Q: What chemical problem does this site on a bacterial DUF1330 domain-containing protein pose for an antibody Fv?

Target: MKGYWIAQSDVKDEAGHALYVKAAVEYLKRQGAKTLVVYRGRYEVVEGAPRSRQLVQEFPDYETALAAYHSEEYREIRKLRADTADVDLVIVEGVAPLL

Starting Fv: VH: QVQLQQSGPGLVKPSGTLSLTCAVSGASIYEFGLWSWVRQSPGRGLEWIGGIDVFGQTTYSPSLKSRVTMSVDQPKNQFSLHLTSVTAADTAVYYCARFADYKDYWGQGTLVTVSS VL: DIQLTQSPSSLSVSVGDRVTITCRASQAIYNYLAWYQQKPGKAPKLLLYATSNLQSGVPSRFSGSGSGTDFTLTISSLQPEDFATYYCQHYSYEYFFGGGTKVEIK

Here is the predicted structure of the unmutated complex.
Amino acid sequence: MKGYWIAQSDVKDEAGHALYVKAAVEYLKRQGAKTLVVYRGRYEVVEGAPRSRQLVQEFPDYETALAAYHSEEYREIRKLRADTADVDLVIVEGVAPLL
Amino acid sequence: QVQLQQSGPGLVKPSGTLSLTCAVSGASIYEFGLWSWVRQSPGRGLEWIGGIDVFGQTTYSPSLKSRVTMSVDQPKNQFSLHLTSVTAADTAVYYCARFADYKDYWGQGTLVTVSS
Amino acid sequence: DIQLTQSPSSLSVSVGDRVTITCRASQAIYNYLAWYQQKPGKAPKLLLYATSNLQSGVPSRFSGSGSGTDFTLTISSLQPEDFATYYCQHYSYEYFFGGGTKVEIK
């Protein structure tokens, strides 16, 4: 089963946050991540008060997605966004496609 | 302040390749968004050609996708357009742009003429 | 593909006039509609996004409305600096522009 990072963020410091993005892009590619949602596209807030930016990354499996977040390398990369954005992130397992 | 500075030849022969580069200053190309090319021909208005995101994923206009490629040169903070097999119909002013959230950056525009 | 049809293609108007420009989409696009202003020799400038939200720094005389397939840009009292061409744009994973509306001073 595929694994997913599902993130919502509000960026407070674009220039500072770009340092995180540079490191994270390189790192996530090495972890086998495939970006499904990352650029300005259609979205609509239909309920609740979500953050303004949505990110979805797909990993080969849930264990890979989970390990990517908890690695020492990502812990150091995450520090680059500590003061530049407010982030909600969940890591979930996908399901097999139904018929 | 953010500036998108375009460069590339203004004249291309039919069946050749149109190539343009956009240099970004005052912002990092690692900013979230879609780094895009838009063209404008006399009488046809604006047409989005395609874009590339910070992860290198491309989305191209369906009508042009067989002839277009885009790339990012991250160390130089630049992104580029290549359009192959051009005809007179590809004569236009070409803009680079970055579309993100509720913020745009736009280049100055480059007239590219396809002529013998 | 989504087609955006703007009307009228041009207007001749006076300073102080109320200006209304329409944009019709070939299929429902909800509120994913932006308006751009372009002056000769310049890149387009974003005025409104999500149908009715003003971009930062855009005067309040600009407003947008509509839903589904029918959208309107209104300039409540035209100023000399509003002489320009206006484009609607639908944005998704692909981007589509209307044909433009040229606003000329009478």

A: A hydrophobic patch spanning helix and strands borders arginines and glutamates, so a binder must cover nonpolar surface while accommodating both charges. All structures here are computed, as is every verdict on whether binding rises, falls or holds. Numbering is sequential along each chain.

Q: Does heavy-chain Glu31 to Arg favour or disfavour binding?

A: It is predicted to disfavour it. Glu31, in CDR-H1, lies against the target's Glu14, so reversing its charge looks attractive. Yet the mutant has no reliable pose, and the contacts do not explain why.

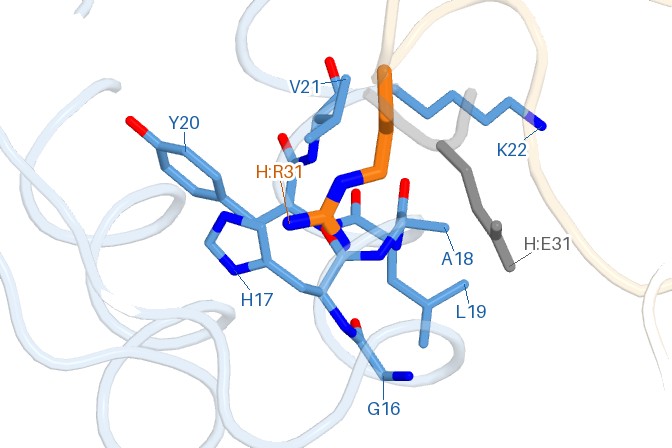
Heavy-chain Glu31 to Arg, overlaid on the earlier pose near target Ala18, Val21 and Lys22, with the old side chain gray, the new orange and target residues blue. Here and below, any dashes link polar atoms that lie close in one sampled model; some don't hold up in repeat predictions, and the text doesn't count them.

Q: Is binding lost with heavy-chain Tyr30 to Ile plus Gln57 to Ser?

A: Yes, predicted binding declines. Tyr30 covers the target's helical Ala18, Val21 and Lys22, while Gln57 in CDR-H2 hydrogen-bonds to the backbone of target Thr35. Shorter side chains may miss both; no dependable pose emerges.

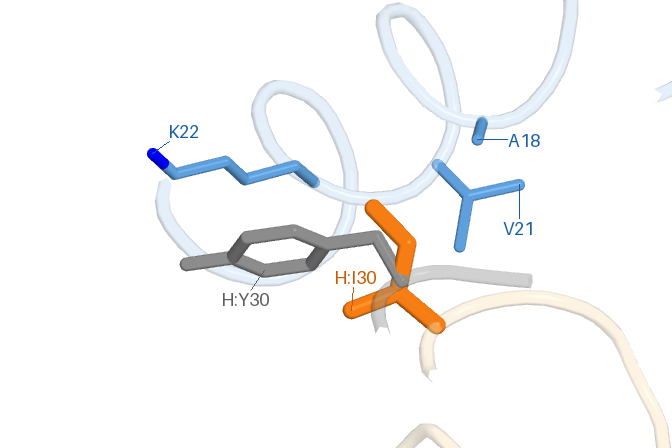
Heavy-chain Tyr30 to Ile beside target Ala18, Val21 and Lys22.

Q: If we swap heavy-chain Tyr30 to Thr, does the binder hold on differently?

A: Yes, it loses hold in the model, and its placement is uncertain. Threonine probably cannot cover the helix as a broad ring does.

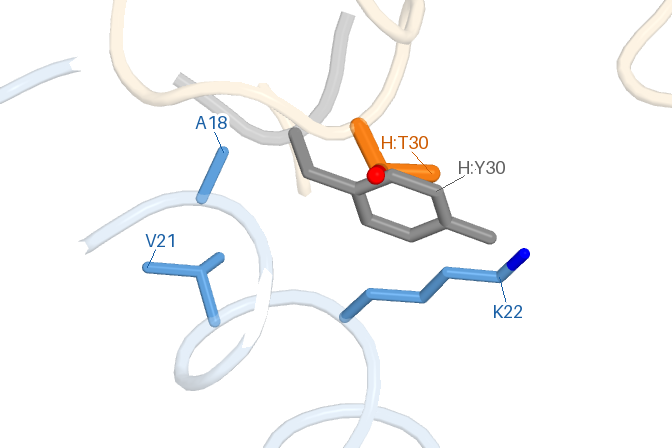
Heavy-chain Tyr30 to Thr beside target Ala18, Val21 and Lys22.

Q: Would heavy-chain Ala100 to Ser with Tyr102 to Lys mature affinity?

A: Yes, predicted affinity rises greatly, making this the incumbent. In CDR-H3, Tyr102 has no lasting contact, whereas Lys102 forms a salt bridge with target Glu14, despite nearby Arg53. Ala100 grazes target Arg40; Ser100 grazes several residues around it. Heavy-chain Asp101 also gains packing and a backbone hydrogen bond with target Tyr39. The two mutations share the credit.

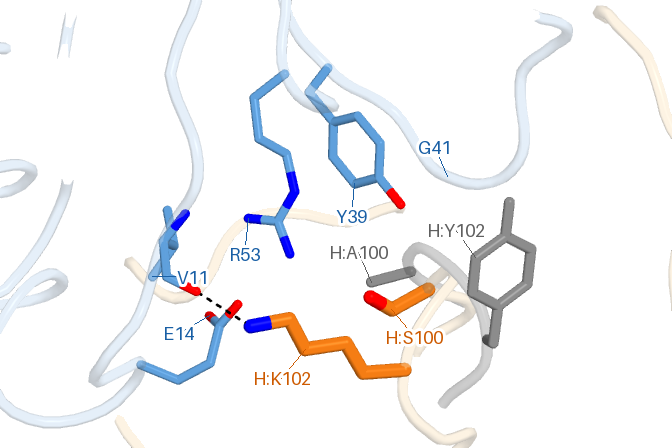
Heavy-chain Ala100 to Ser and Tyr102 to Lys near target Glu14, Tyr39 and Arg53, with the old binder overlaid on the new pose.

Q: Is heavy-chain Lys102 to Gly with light-chain Tyr93 to Ser a poorer binder than the incumbent?

A: Yes, poorer by prediction. The bridge to target Glu14 disappears, as does Tyr93's faint touch on target Arg40. Heavy-chain Asp101 also loses its bridge to target Arg53, suggesting that CDR-H3's charge pairs depend on one another.

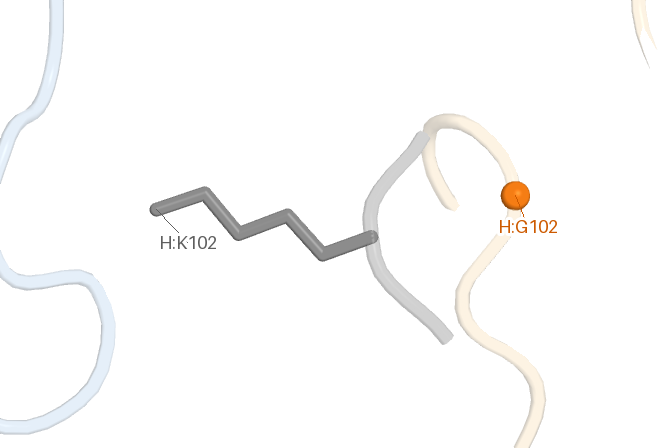
Heavy-chain Lys102 to Gly, with the old binder overlaid on the new pose and no target residue close enough to draw.

Q: Comment on whether heavy-chain Asp53 to Phe favours binding.

A: It strongly disfavours predicted binding. Asp53, in CDR-H2, pairs with target Arg40. Phenylalanine rests against target Val38, Tyr39 and Arg40 but cannot balance that charge, and heavy-chain Phe32 and Val54 lose contact with target Val21.

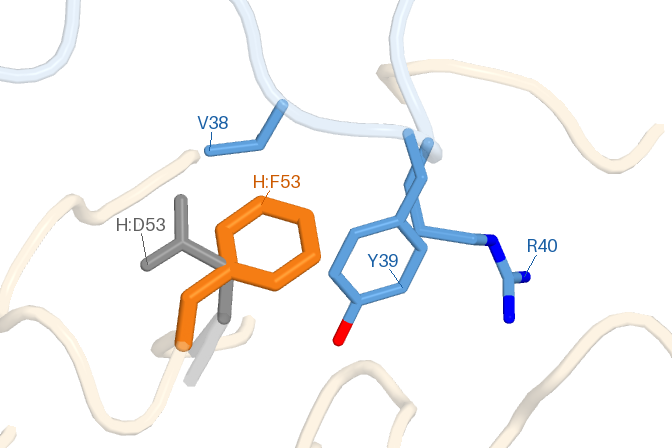
Heavy-chain Asp53 to Phe beside target Val38, Tyr39 and Arg40.

Q: Is binding lost with heavy-chain Phe55 to Tyr and Asp101 to Gly?

A: Yes, computed binding declines. Phe55 nestles among target Val25, Leu28, Thr35, Val38, Leu55 and Gln57; tyrosine loses Leu28 and Gln57. Glycine gives up Asp101's hydrogen bonds to target Tyr39 and its bridge to Arg53. Either could be responsible.

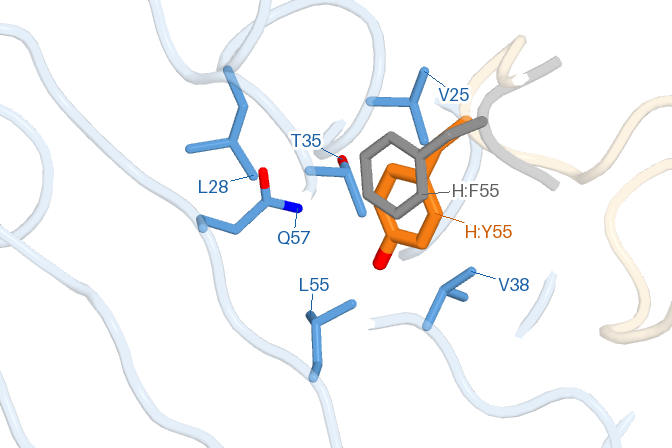
Heavy-chain Phe55 to Tyr among target Val25, Leu28, Val38 and Leu55.

Q: With heavy-chain Ser28 to Ala and Asp101 to Lys, does the grip change?

A: Yes, the modelled grip is far weaker, with no trustworthy pose. Ser28 only brushes target Ala18, so the likelier cause is a positive charge replacing the partner of target Arg53.

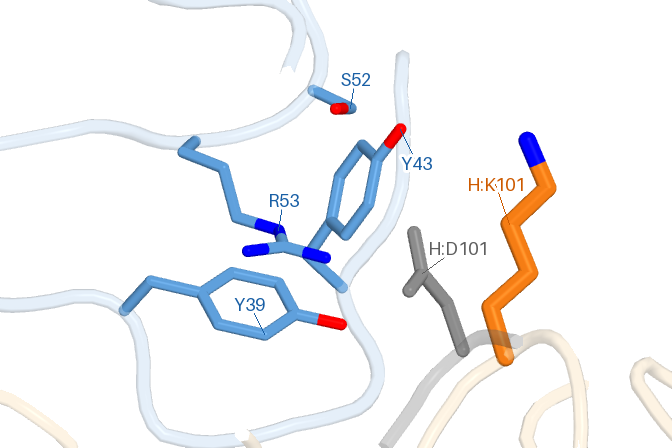
Heavy-chain Asp101 to Lys, overlaid on the earlier pose near target Tyr39 and Arg53.

Q: Would heavy-chain Tyr30 to Met with Val54 to Ala be affinity-maturing?

A: No, predicted affinity erodes sharply, and the pose is unresolved. Both original residues lean on target Val21, so a flexible chain and a lone methyl may leave it poorly covered.

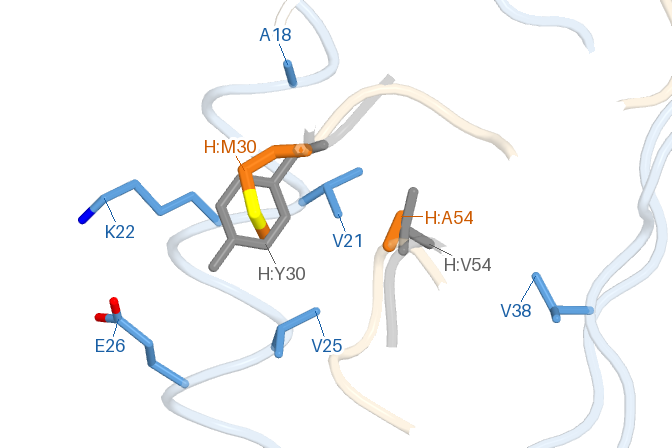
Heavy-chain Tyr30 to Met and Val54 to Ala near target Ala18, Val21 and Val25.

Q: Does heavy-chain Tyr30 to Phe with Gly33 to Arg make a poorer binder?

A: Yes, far poorer in the prediction, without a convincing pose. Phenylalanine keeps the ring over the helix. Gly33, however, skims the target's Tyr39, Arg40 and Gly41, where arginine plausibly brings both crowding and repulsion.

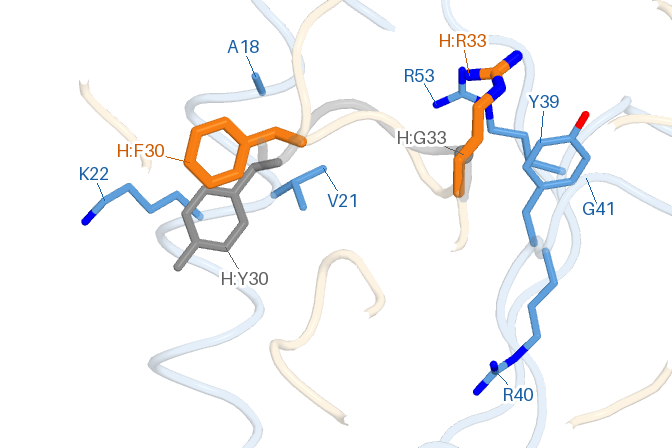
Heavy-chain Tyr30 to Phe and Gly33 to Arg near target Val21, Tyr39 and Arg40.

Q: Do heavy-chain Tyr30 to Ser and light-chain Tyr32 to Ile favour or disfavour binding?

A: They disfavour it in the model. Serine still meets the target helix but loses Val25, and isoleucine drops Tyr32's packing on target Glu44. A new backbone hydrogen bond between light-chain Tyr93 and target Arg40 apparently does not compensate.

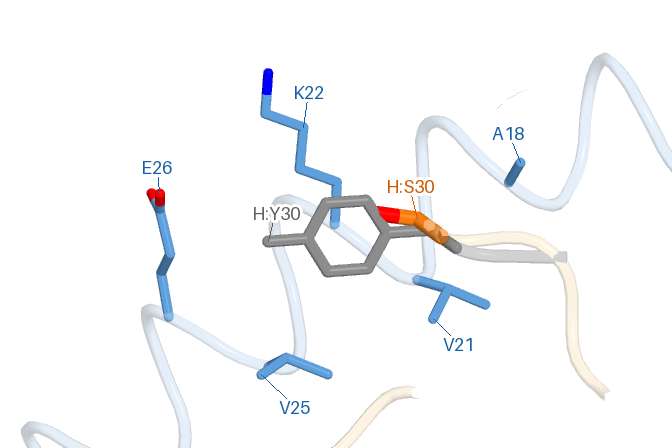
Heavy-chain Tyr30 to Ser near target Ala18, Val21, Lys22 and Val25.

Q: Is binding lost with heavy-chain Tyr30 to Phe and Thr59 to Val?

A: No, a gain is predicted, and this becomes the incumbent. Phe30 keeps target Ala18, Val21 and Lys22 but loses Val25, while Val59 in CDR-H2 trades threonine's hydrogen bond to target Arg40 for a glancing touch. These contacts do not explain the gain, and neither mutation is isolated. Tolerance of Phe30 does point to Arg33 in the earlier pairing.

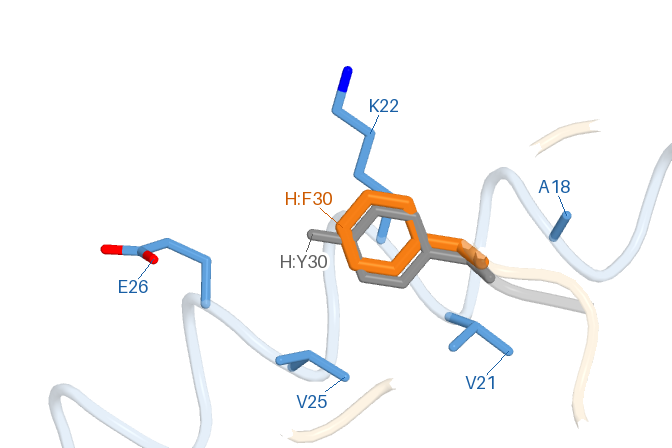
Heavy-chain Tyr30 to Phe near target Ala18, Val21, Lys22 and Val25.

Q: If we introduce heavy-chain Asp53 to Phe and Gln57 to Asp, does the binder hold differently?

A: Yes, it is expected to lose hold. Packing again replaces the bridge to target Arg40, and heavy-chain Phe32 and Val54 again leave target Val21. Asp57 loses glutamine's contact with target Thr35.

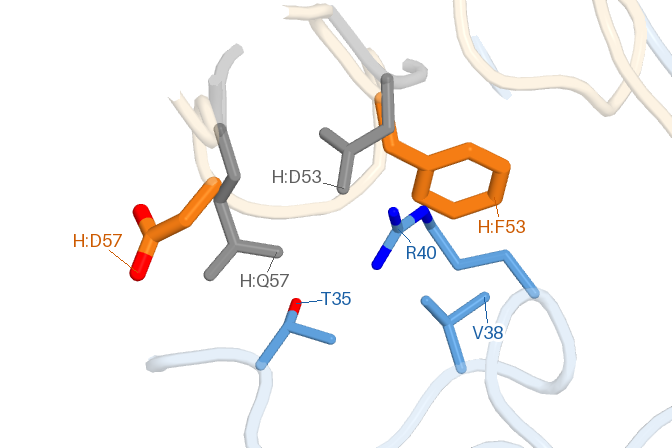
Heavy-chain Asp53 to Phe and Gln57 to Asp near target Thr35, Val38 and Arg40.

Q: Would heavy-chain Ser28 to Arg with Phe55 to Tyr mature affinity?

A: No, computed affinity falls steeply, and no pose is credible. Arginine adds bulk beside target Ala18, and tyrosine brings a hydroxyl to Phe55's mostly nonpolar surroundings. Either may be costly.

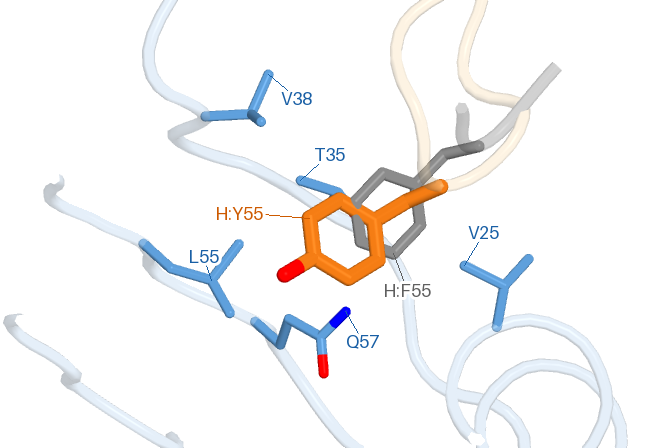
Heavy-chain Phe55 to Tyr among target Val25, Thr35, Val38 and Leu55.

Q: Is heavy-chain Asp53 to Phe with light-chain Tyr32 to Pro poorer than the incumbent?

A: Yes, much poorer as modelled, with no settled pose. Besides removing the partner of target Arg40, it removes a ring that here lies on target Arg42 and hydrogen-bonds to the Tyr43 backbone.

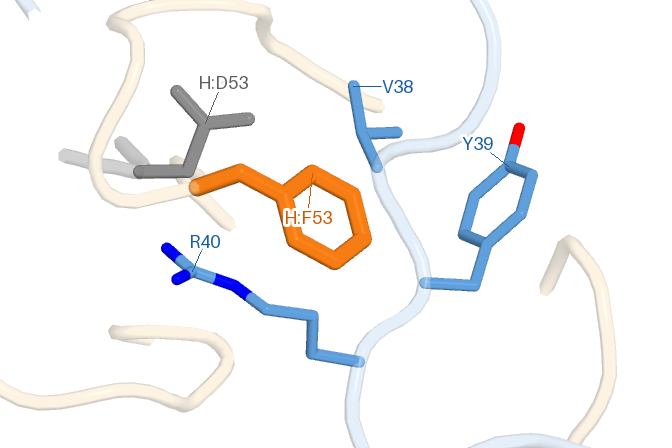
Heavy-chain Asp53 to Phe beside target Val38, Tyr39 and Arg40.

Q: Comment on whether heavy-chain Gln57 to Asp alone favours binding.

A: It favours predicted binding and joins the incumbent. Glutamine packs against target Thr35, whereas aspartate only brushes Thr35 and Arg40. With no new salt bridge, longer-range attraction to that arginine is a possible reason. This implicates Phe53 in their earlier joint loss.

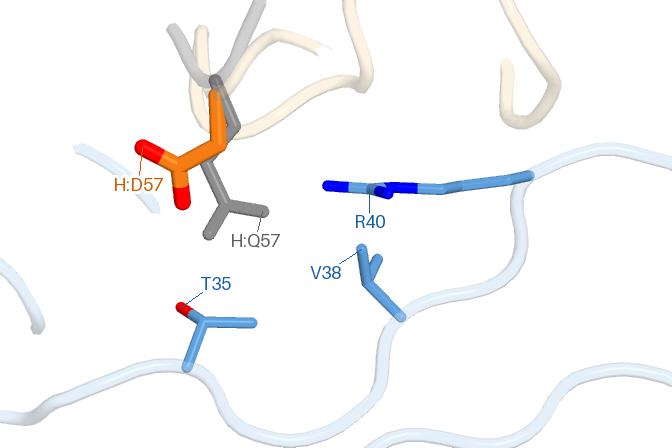
Heavy-chain Gln57 to Asp near target Thr35, Val38 and Arg40.

Q: Is binding lost with heavy-chain Asp53 to Phe and Gly56 to Glu?

A: Yes, predicted binding declines heavily. Gly56 has no steady contact, and Glu56 takes over the bridge to target Arg40. But the pose shifts, and heavy-chain Phe55 loses target Leu28 and Lys29. The charge's position seems to matter, or the ring at 53 fits badly regardless.

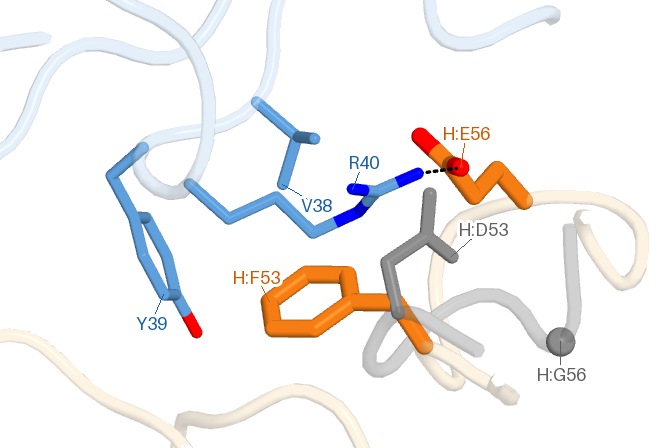
Heavy-chain Asp53 to Phe and Gly56 to Glu near target Val38, Tyr39 and Arg40.

Q: Which design comes out best?

A: The incumbent with heavy-chain Phe30, Asp57, Val59, Ser100 and Lys102. It is predicted to bind far better than the start, with a confidently modelled interface.

Final Fv: VH: QVQLQQSGPGLVKPSGTLSLTCAVSGASIFEFGLWSWVRQSPGRGLEWIGGIDVFGDTVYSPSLKSRVTMSVDQPKNQFSLHLTSVTAADTAVYYCARFSDKKDYWGQGTLVTVSS VL: DIQLTQSPSSLSVSVGDRVTITCRASQAIYNYLAWYQQKPGKAPKLLLYATSNLQSGVPSRFSGSGSGTDFTLTISSLQPEDFATYYCQHYSYEYFFGGGTKVEIK

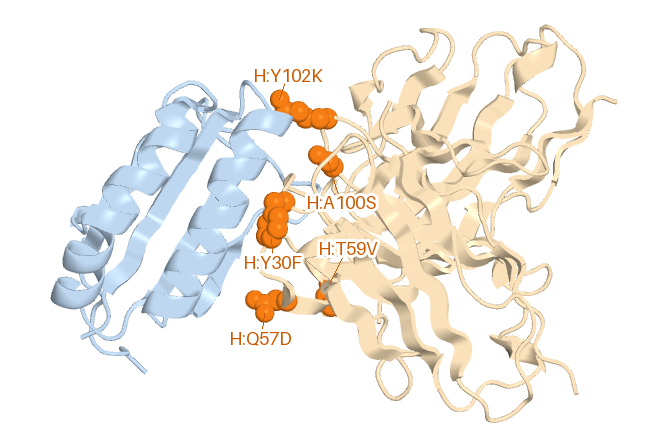
The final complex, with the target pale blue, the binder pale orange and side chains that differ from the start as orange spheres.

Q: What does this target want from a binder?

A: The predictions favour heavy-chain rings at 30, 32 and 55, with Val54, over the hydrophobic patch around target Val21, Val25 and Val38. They favour heavy-chain acids facing the target's arginines: Asp53 and Asp57 near Arg40, Asp101 at Arg53, and Asp104 at Arg42. Heavy-chain Ser100 and Lys102 help as a pair, although in the final model the lysine bonds to target Val11's backbone instead of Glu14. Light-chain Tyr30, Tyr32 and Tyr91 cover the target loop around Arg42 and Glu44.

On the heavy chain, the predictions discourage phenylalanine at 53 and arginine at 31. Less certainly, since these mostly come in pairs, they discourage non-aromatic residues at 30, bulk at 33, tyrosine at 55 and losing the acid at 101.